The binder covered a stretch of β-sheet and its neighboring loops on a lipocalin-like domain-containing protein from Mucilaginibacter. This surface mixed hydrophobic side chains with polar and acidic ones. Every outcome below is a prediction from modeled complexes, and neither structures nor binding were measured.

Target: MKKTLSIVLFSATILLAACTKKSDDPVIPSNSWSLNGTEHVVANTSRTIGPNSETAILYKDDTEGGKATVSLSFKTLPAASGSYQLVASNASLTDNQCHITLTNDNGNTAYFTGDPVAVDVLVTANNQVIVNIPEINVAVPSPGDTYKFKASLYEK

Starting binder: NSDDSEENRRIIRQIRRMIRKMPKYARRFFRRMFKRVLKNGGTRKALKRLLKFAMEVYKKLNQ

Backbone model:
């Protein structure tokens, strides 16, 4: 019987919000993401192409027992460095927009539902993508809990 | 603590140096991150993480 507290995402939110009120660290995760103050270090990355030619970069940590995945989706992978918008995960993408979802092995998925957020993207000479996502709230649809997410990511 | 301040100043100087080494289009990216770190108190941990990330990205930009 683990459906109420088995989700690591849920328990970490309350502790982070109740702590010392120092917002001192997770602005710049180093090739990692922070979810409710828990850092997930990128172990590997890959690209996947879905229907309608949307392309996602998958960032996976390597935690035992349940690997978390960040999926950052673009209409077409960025060809040039520039400013993009992170938009709600259910929105149709235009050329300078992206979505994000976060999934763990237990099938729990969190989505972004807020107003668009500016995201800076660098594209290397080898067409690898580098991104910084400032702190946003992501939500698990049921029961609707929100979690703080931020990331600084490059492809491995 | 003066030791803490001195270490933070050293790391800040290293971050600025790393940013200046980058192509112009990458400088805006890191300048925005740096401003966010400073607005959130400029802790040594956050500054070290930014420096590490900047060094890693600089390496990739020069591949």
């Amino acid at each position: 019987m683990k459906k109420t507290l088995s989700i690591v995402l849920f328990s970490a939110t309350i502790l982070l919000a109740a702590c010392t009120k120092k917002s001192d660290d997770p602005v710049i995760p180093s090739n990692s993401w922070s979810l409710n103050g828990t850092e997930h270090v990128v172990a590997n990355t890959s690209r996947t192409i879905g229907p309608n030619s949307e392309t996602a970069i998958l960032y996976k940590d390597d935690t035992e027992g349940g690997k978390a995945t960040v999926s950052l989706s673009f209409k077409t992978l960025p060809a040039a460095s520039g400013s993009y918008q992170l938009v709600a995960s259910n929105a149709s993408l235009t050329d300078n927009q992206c979505h994000i979802t976060l999934t763990n092995d237990n099938g729990n998925t969190a989505y972004f539902t807020g107003d668009p957020v500016a995201v800076d993207v660098l594209v290397t000479a080898n067409n690898q993508v580098i991104v910084n996502i400032p702190e946003i709230n992501v939500a698990v649809p049921s029961p609707g809990d929100t979690y703080k997410f931020k990331a600084s990511l490059y492809e491995k | 603590n003066s030791d803490d301040s001195e270490e933070n100043r050293r790391i800040i100087r290293q971050i600025r140096r790393m940013i200046r080494k980058m192509p112009k289009y990458a400088r805006r990216f890191f300048r925005r991150m740096f401003k966010r770190v400073l607005k959130n108190g400029g802790t040594r941990k956050a500054l070290k993480r930014l420096l590490k990330f900047a060094m890693e990205v600089y390496k990739k930009l020069n591949q």

The 63-residue minibinder laid helix 2 mainly over target D120 to N132, and helix 3 over target S30, S152 and Y154. Each step changed the incumbent, meaning the best design so far.

## Step 1: F29->A + R49->Q

Binder F29, on helix 2, lay against target D120, L122 and I130 to N132, while R49, on helix 3, formed a salt bridge with target E39. The variant's affinity was estimated to be far below the incumbent's. No reliable pose emerged. Losing the ring plausibly left a cavity, but the paired changes could not be separated.

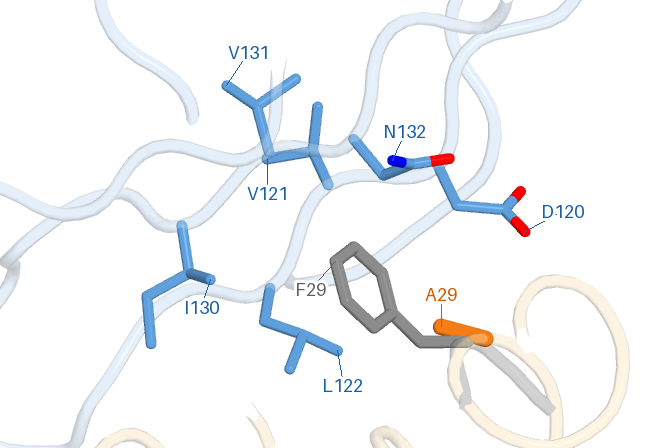
F29->A overlaid on the earlier pose near target D120, L122 and I130, with the old side chain gray, the new one orange and target residues blue. Here and below, any dashes link polar atoms that lie close in one sampled model; the discussion ignores those that don't recur across predictions.

## Step 2: K45->Y

Binder K45, on helix 3, had no lasting target contact. With tyrosine swapped in, the model gave a stronger binder, which became the incumbent. Y45 rested on target V27, binder N40 reached target P26, and R49 gained packing and a backbone hydrogen bond at target I28. The ring may have steadied this loop.

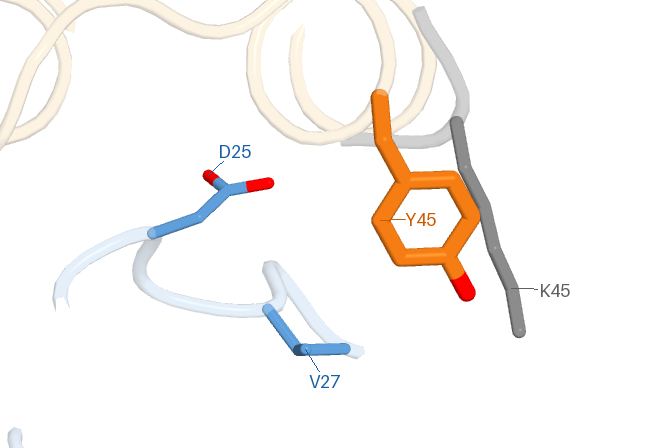
K45->Y beside target D25 and V27.

## Step 3: R49->A

Binder R49 now held both target I28 and E39. Checked in silico, alanine looked like a downgrade. It still touched I28, but the hydrogen bond and salt bridge were gone, suggesting that polar contacts mattered here.

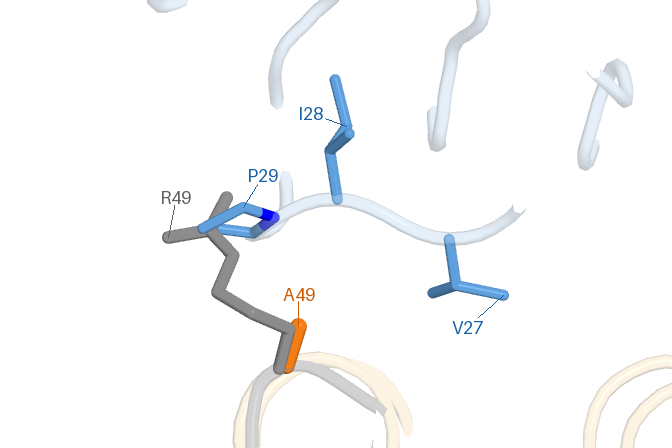
R49->A near target V27, I28 and P29, with the old binder overlaid on the new pose.

## Step 4: F53->L

Binder F53, on helix 3, sat against target S30, S152 and Y154. Leucine was predicted to be highly detrimental to binding. The model found no dependable placement, perhaps because leucine could not reproduce the ring's broad, flat face.

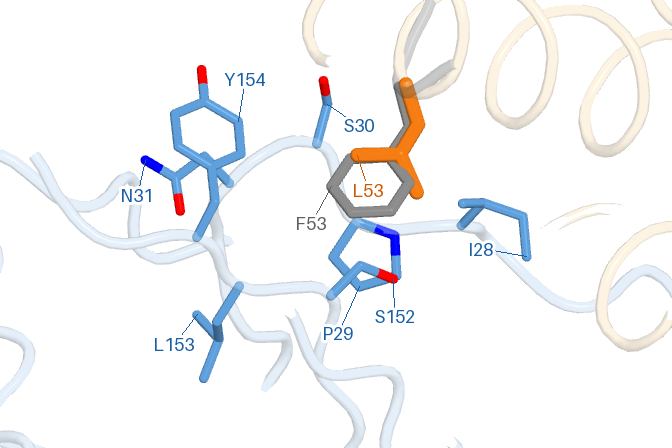
F53->L overlaid on the earlier pose near target S30, S152 and Y154.

## Step 5: R49->M

This change again replaced the binder arginine that bonded to target I28 and E39. With methionine, the complex was predicted to form less readily. M49 lay against target I28 and P29 but made neither polar contact, so hydrophobic reach was apparently no substitute.

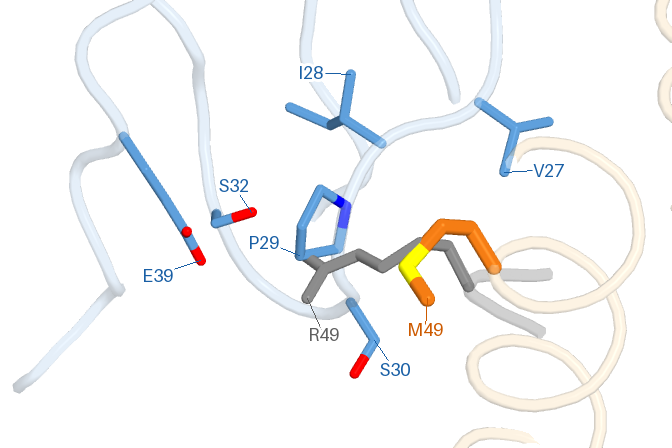
R49->M near target I28, P29 and E39.

## Step 6: F53->I

Isoleucine replaced the binder ring that covered target S30, S152 and Y154. Estimated affinity fell far below the incumbent's. No trustworthy pose remained. Isoleucine is also nonaromatic, and its β-branching may have suited the helix poorly.

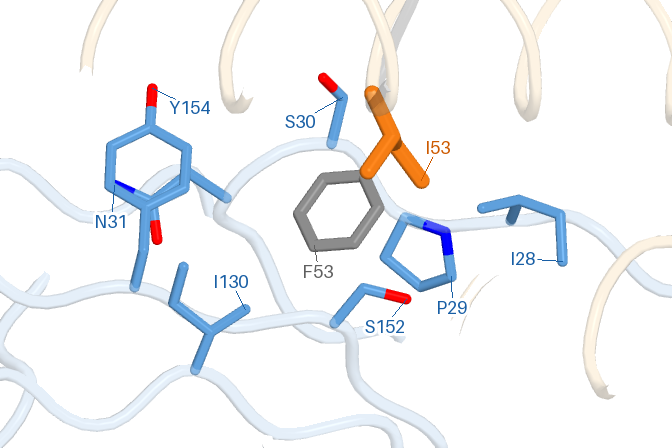
F53->I overlaid on the earlier pose near target S30, S152 and Y154.

## Step 7: Y45->R

Binder Y45 leaned on target V27. Swapping in arginine gave a weaker predicted binder. R45 only grazed target E39, binder R49 lost its hydrogen bond to I28, and binder K52 came off target S30. In this background, the ring seemed to support the neighboring contacts.

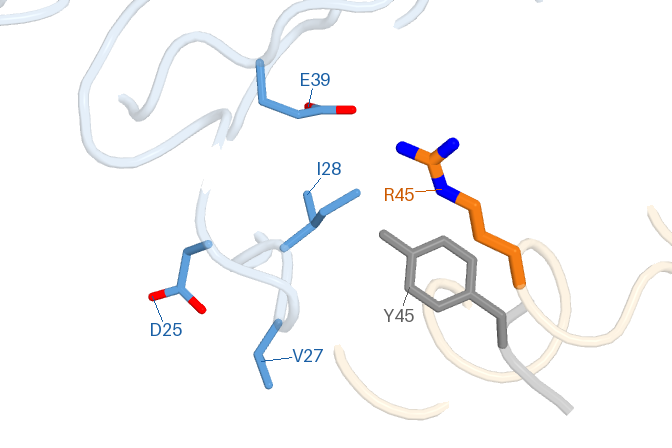
Y45->R near target V27, I28 and E39.

## Step 8: F53->M

Methionine took the place of binder F53 against target S30, S152 and Y154. In silico, this looked like a major downgrade. The pose was again unresolved. Flexibility did not help, which suggested that the site needed an aromatic shape as well as hydrophobicity.

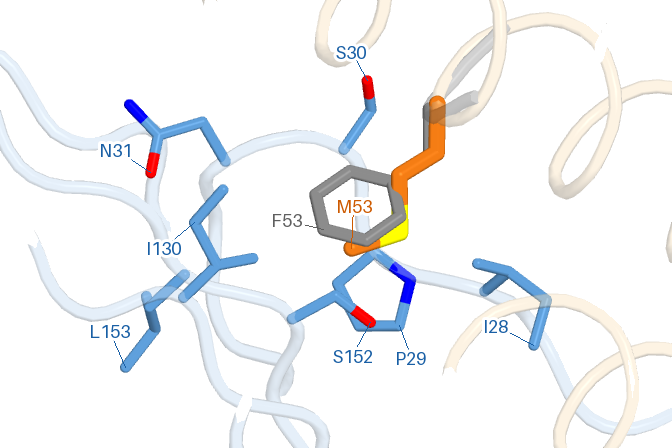
F53->M overlaid on the earlier pose near target S30, I130 and S152.

## Step 9: F30->H + E56->H

Binder F30, on helix 2, just brushed target L122, while E56, on helix 3, hydrogen-bonded to target S30 and Y154. The pair was predicted to be very harmful to binding. No convincing complex emerged. Either a disturbed binder core at position 30 or the lost carboxylate at 56 could have been responsible.

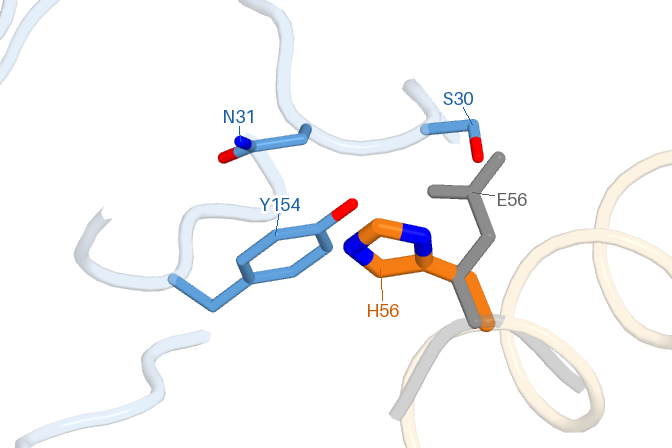
E56->H overlaid on the earlier pose near target S30, N31 and Y154.

## Step 10: F29->Y

Binder F29 spanned target D120 to L122 and I130 to N132. With tyrosine, the modeled complex formed far less readily. Y29 hydrogen-bonded to the N132 backbone but stopped packing against V131 and N132, and binder V37, Y45 and R49 lost contacts with target V27 or I28. Accommodating the hydroxyl probably shifted the binder.

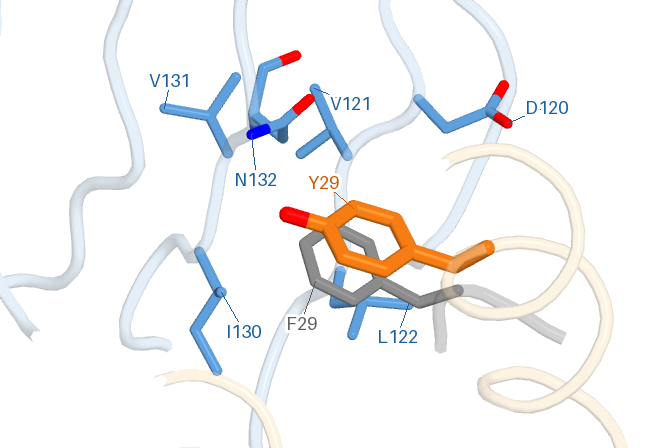
F29->Y among target D120 to L122 and I130 to N132.

## Step 11: A26->W

Binder A26, on helix 2, nestled against target L122. The tryptophan variant's affinity was estimated to be much lower than the incumbent's. It had no reliable pose, probably because the bulky ring could not fit where a methyl group had.

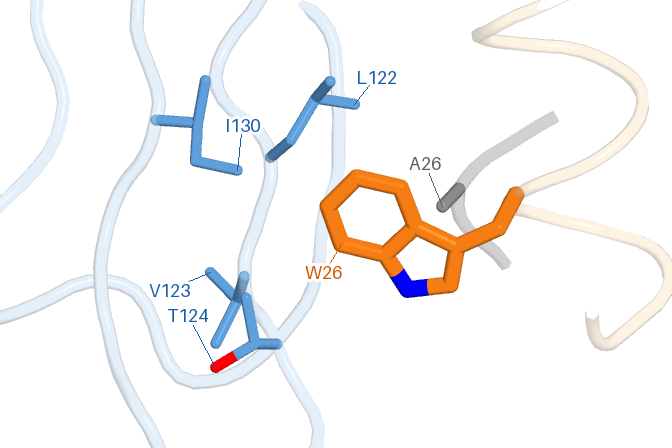
A26->W near target L122, T124 and I130.

## Step 12: R49->H + E56->D

Binder R49 engaged target I28 and E39, and E56 bonded to target S30 and Y154. Together, these swaps gave a stronger predicted binder and a new incumbent. H49 touched I28 and hydrogen-bonded to the target P29 backbone, while D56 kept both of the glutamate's bonds. The E39 salt bridge disappeared, as did packing by binder F29 on I130, V37 on I28 and Y45 on V27. Shorter side chains may have made the polar contacts more economically, but neither change was tested alone.

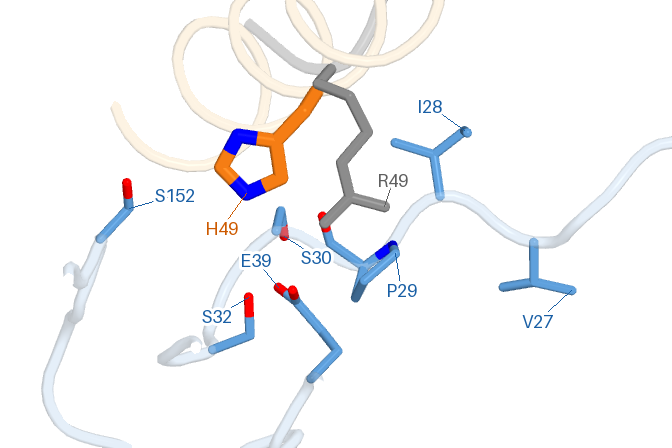
R49->H near target I28, P29 and E39.

## Step 13: Y25->D

Binder Y25, on helix 2, touched target S81 and L122. Checked computationally, aspartate looked like an upgrade and was carried forward. It kept only the S81 contact, but binder F29 regained target I130 and binder R36 formed a salt bridge with target D120. Removing bulk may have let the helix settle better.

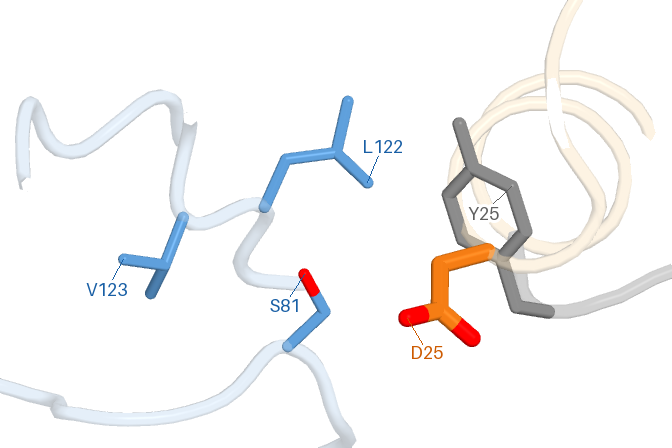
Y25->D near target S81, L122 and V123.

## Step 14: E6->A

Binder E6, on helix 1, made no persistent target contact. Alanine was predicted to be about neutral for binding, and the incumbent stayed. A6 made no steady contact either, as expected away from the interface.

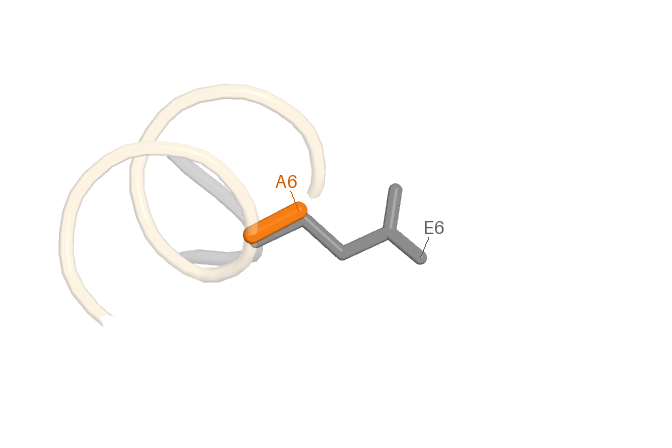
E6->A, with no target residue close enough to draw.

## Step 15: D4->E + D56->P

Binder D4, on helix 1, had no regular target partner, whereas D56 bonded to target S30 and Y154. After both changes, the complex was predicted to form far less readily. No credible pose was found. Proline was the likelier cause, since it removes the carboxylate and disrupts helices, though it was not isolated.

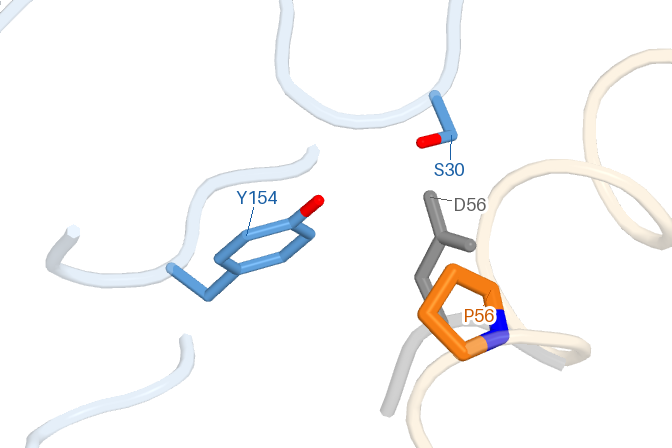
D56->P overlaid on the earlier pose near target S30 and Y154.

## Step 16: Y45->R

Binder Y45 by now rested on target I28. The arginine variant's estimated affinity was close to that of the incumbent, which was retained. R45 also lay against I28. Unlike in step 7, arginine preserved the loop contact, so the ring's value apparently depended on its surroundings.

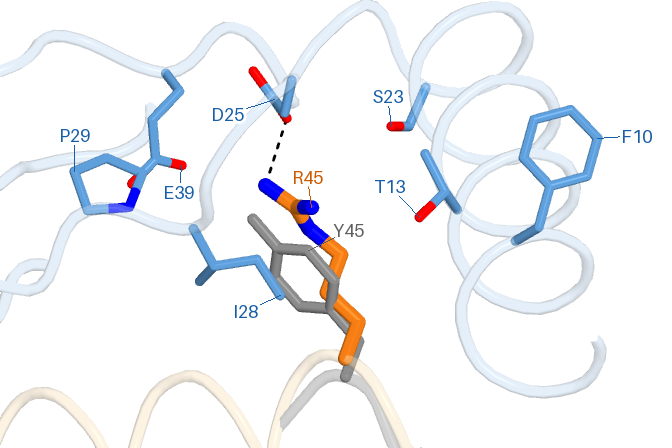
Y45->R near target I28, P29 and E39.

## The resulting design

The best design came from step 13 and carried Y25->D + K45->Y + R49->H + E56->D. It was predicted to bind far better than the start, with a confidently modeled interface.

Final binder: NSDDSEENRRIIRQIRRMIRKMPKDARRFFRRMFKRVLKNGGTRYALKHLLKFAMDVYKKLNQ

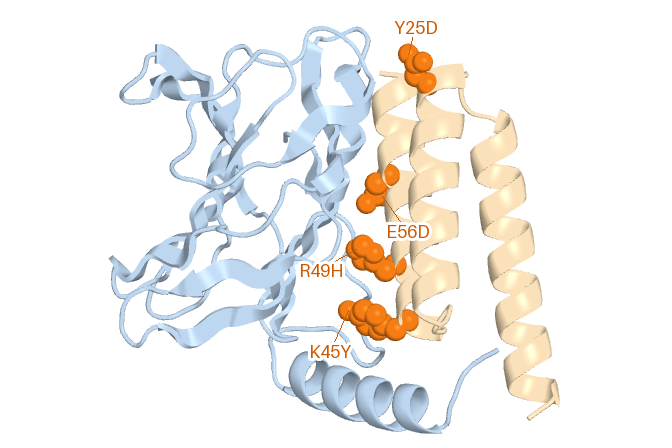
The final complex, with the target pale blue, the binder pale orange and side chains that differ from the start as orange spheres.

## What this target wants

The predictions favored two phenylalanine anchors on the binder: F29 against target L122 and I130 to N132, and F53 against target S30, S152 and Y154. They disfavored a hydroxyl at 29, aliphatic replacements at 53 and tryptophan in place of the small A26.

Around those anchors, the favored binder used H49 to bond to the target's loop backbone and a carboxylate at 56 to bond to target S30 and Y154. Alanine or methionine at 49 fared worse than arginine, and variants with histidine or proline at 56 did poorly, though both carried a second change. Aspartate beat tyrosine at binder position 25, while 45 benefited from a side chain that packed on target V27 or I28. Binder R32 and R36 paired with target D120, and K60 bonded to target Q128 and E155, but these positions were never varied.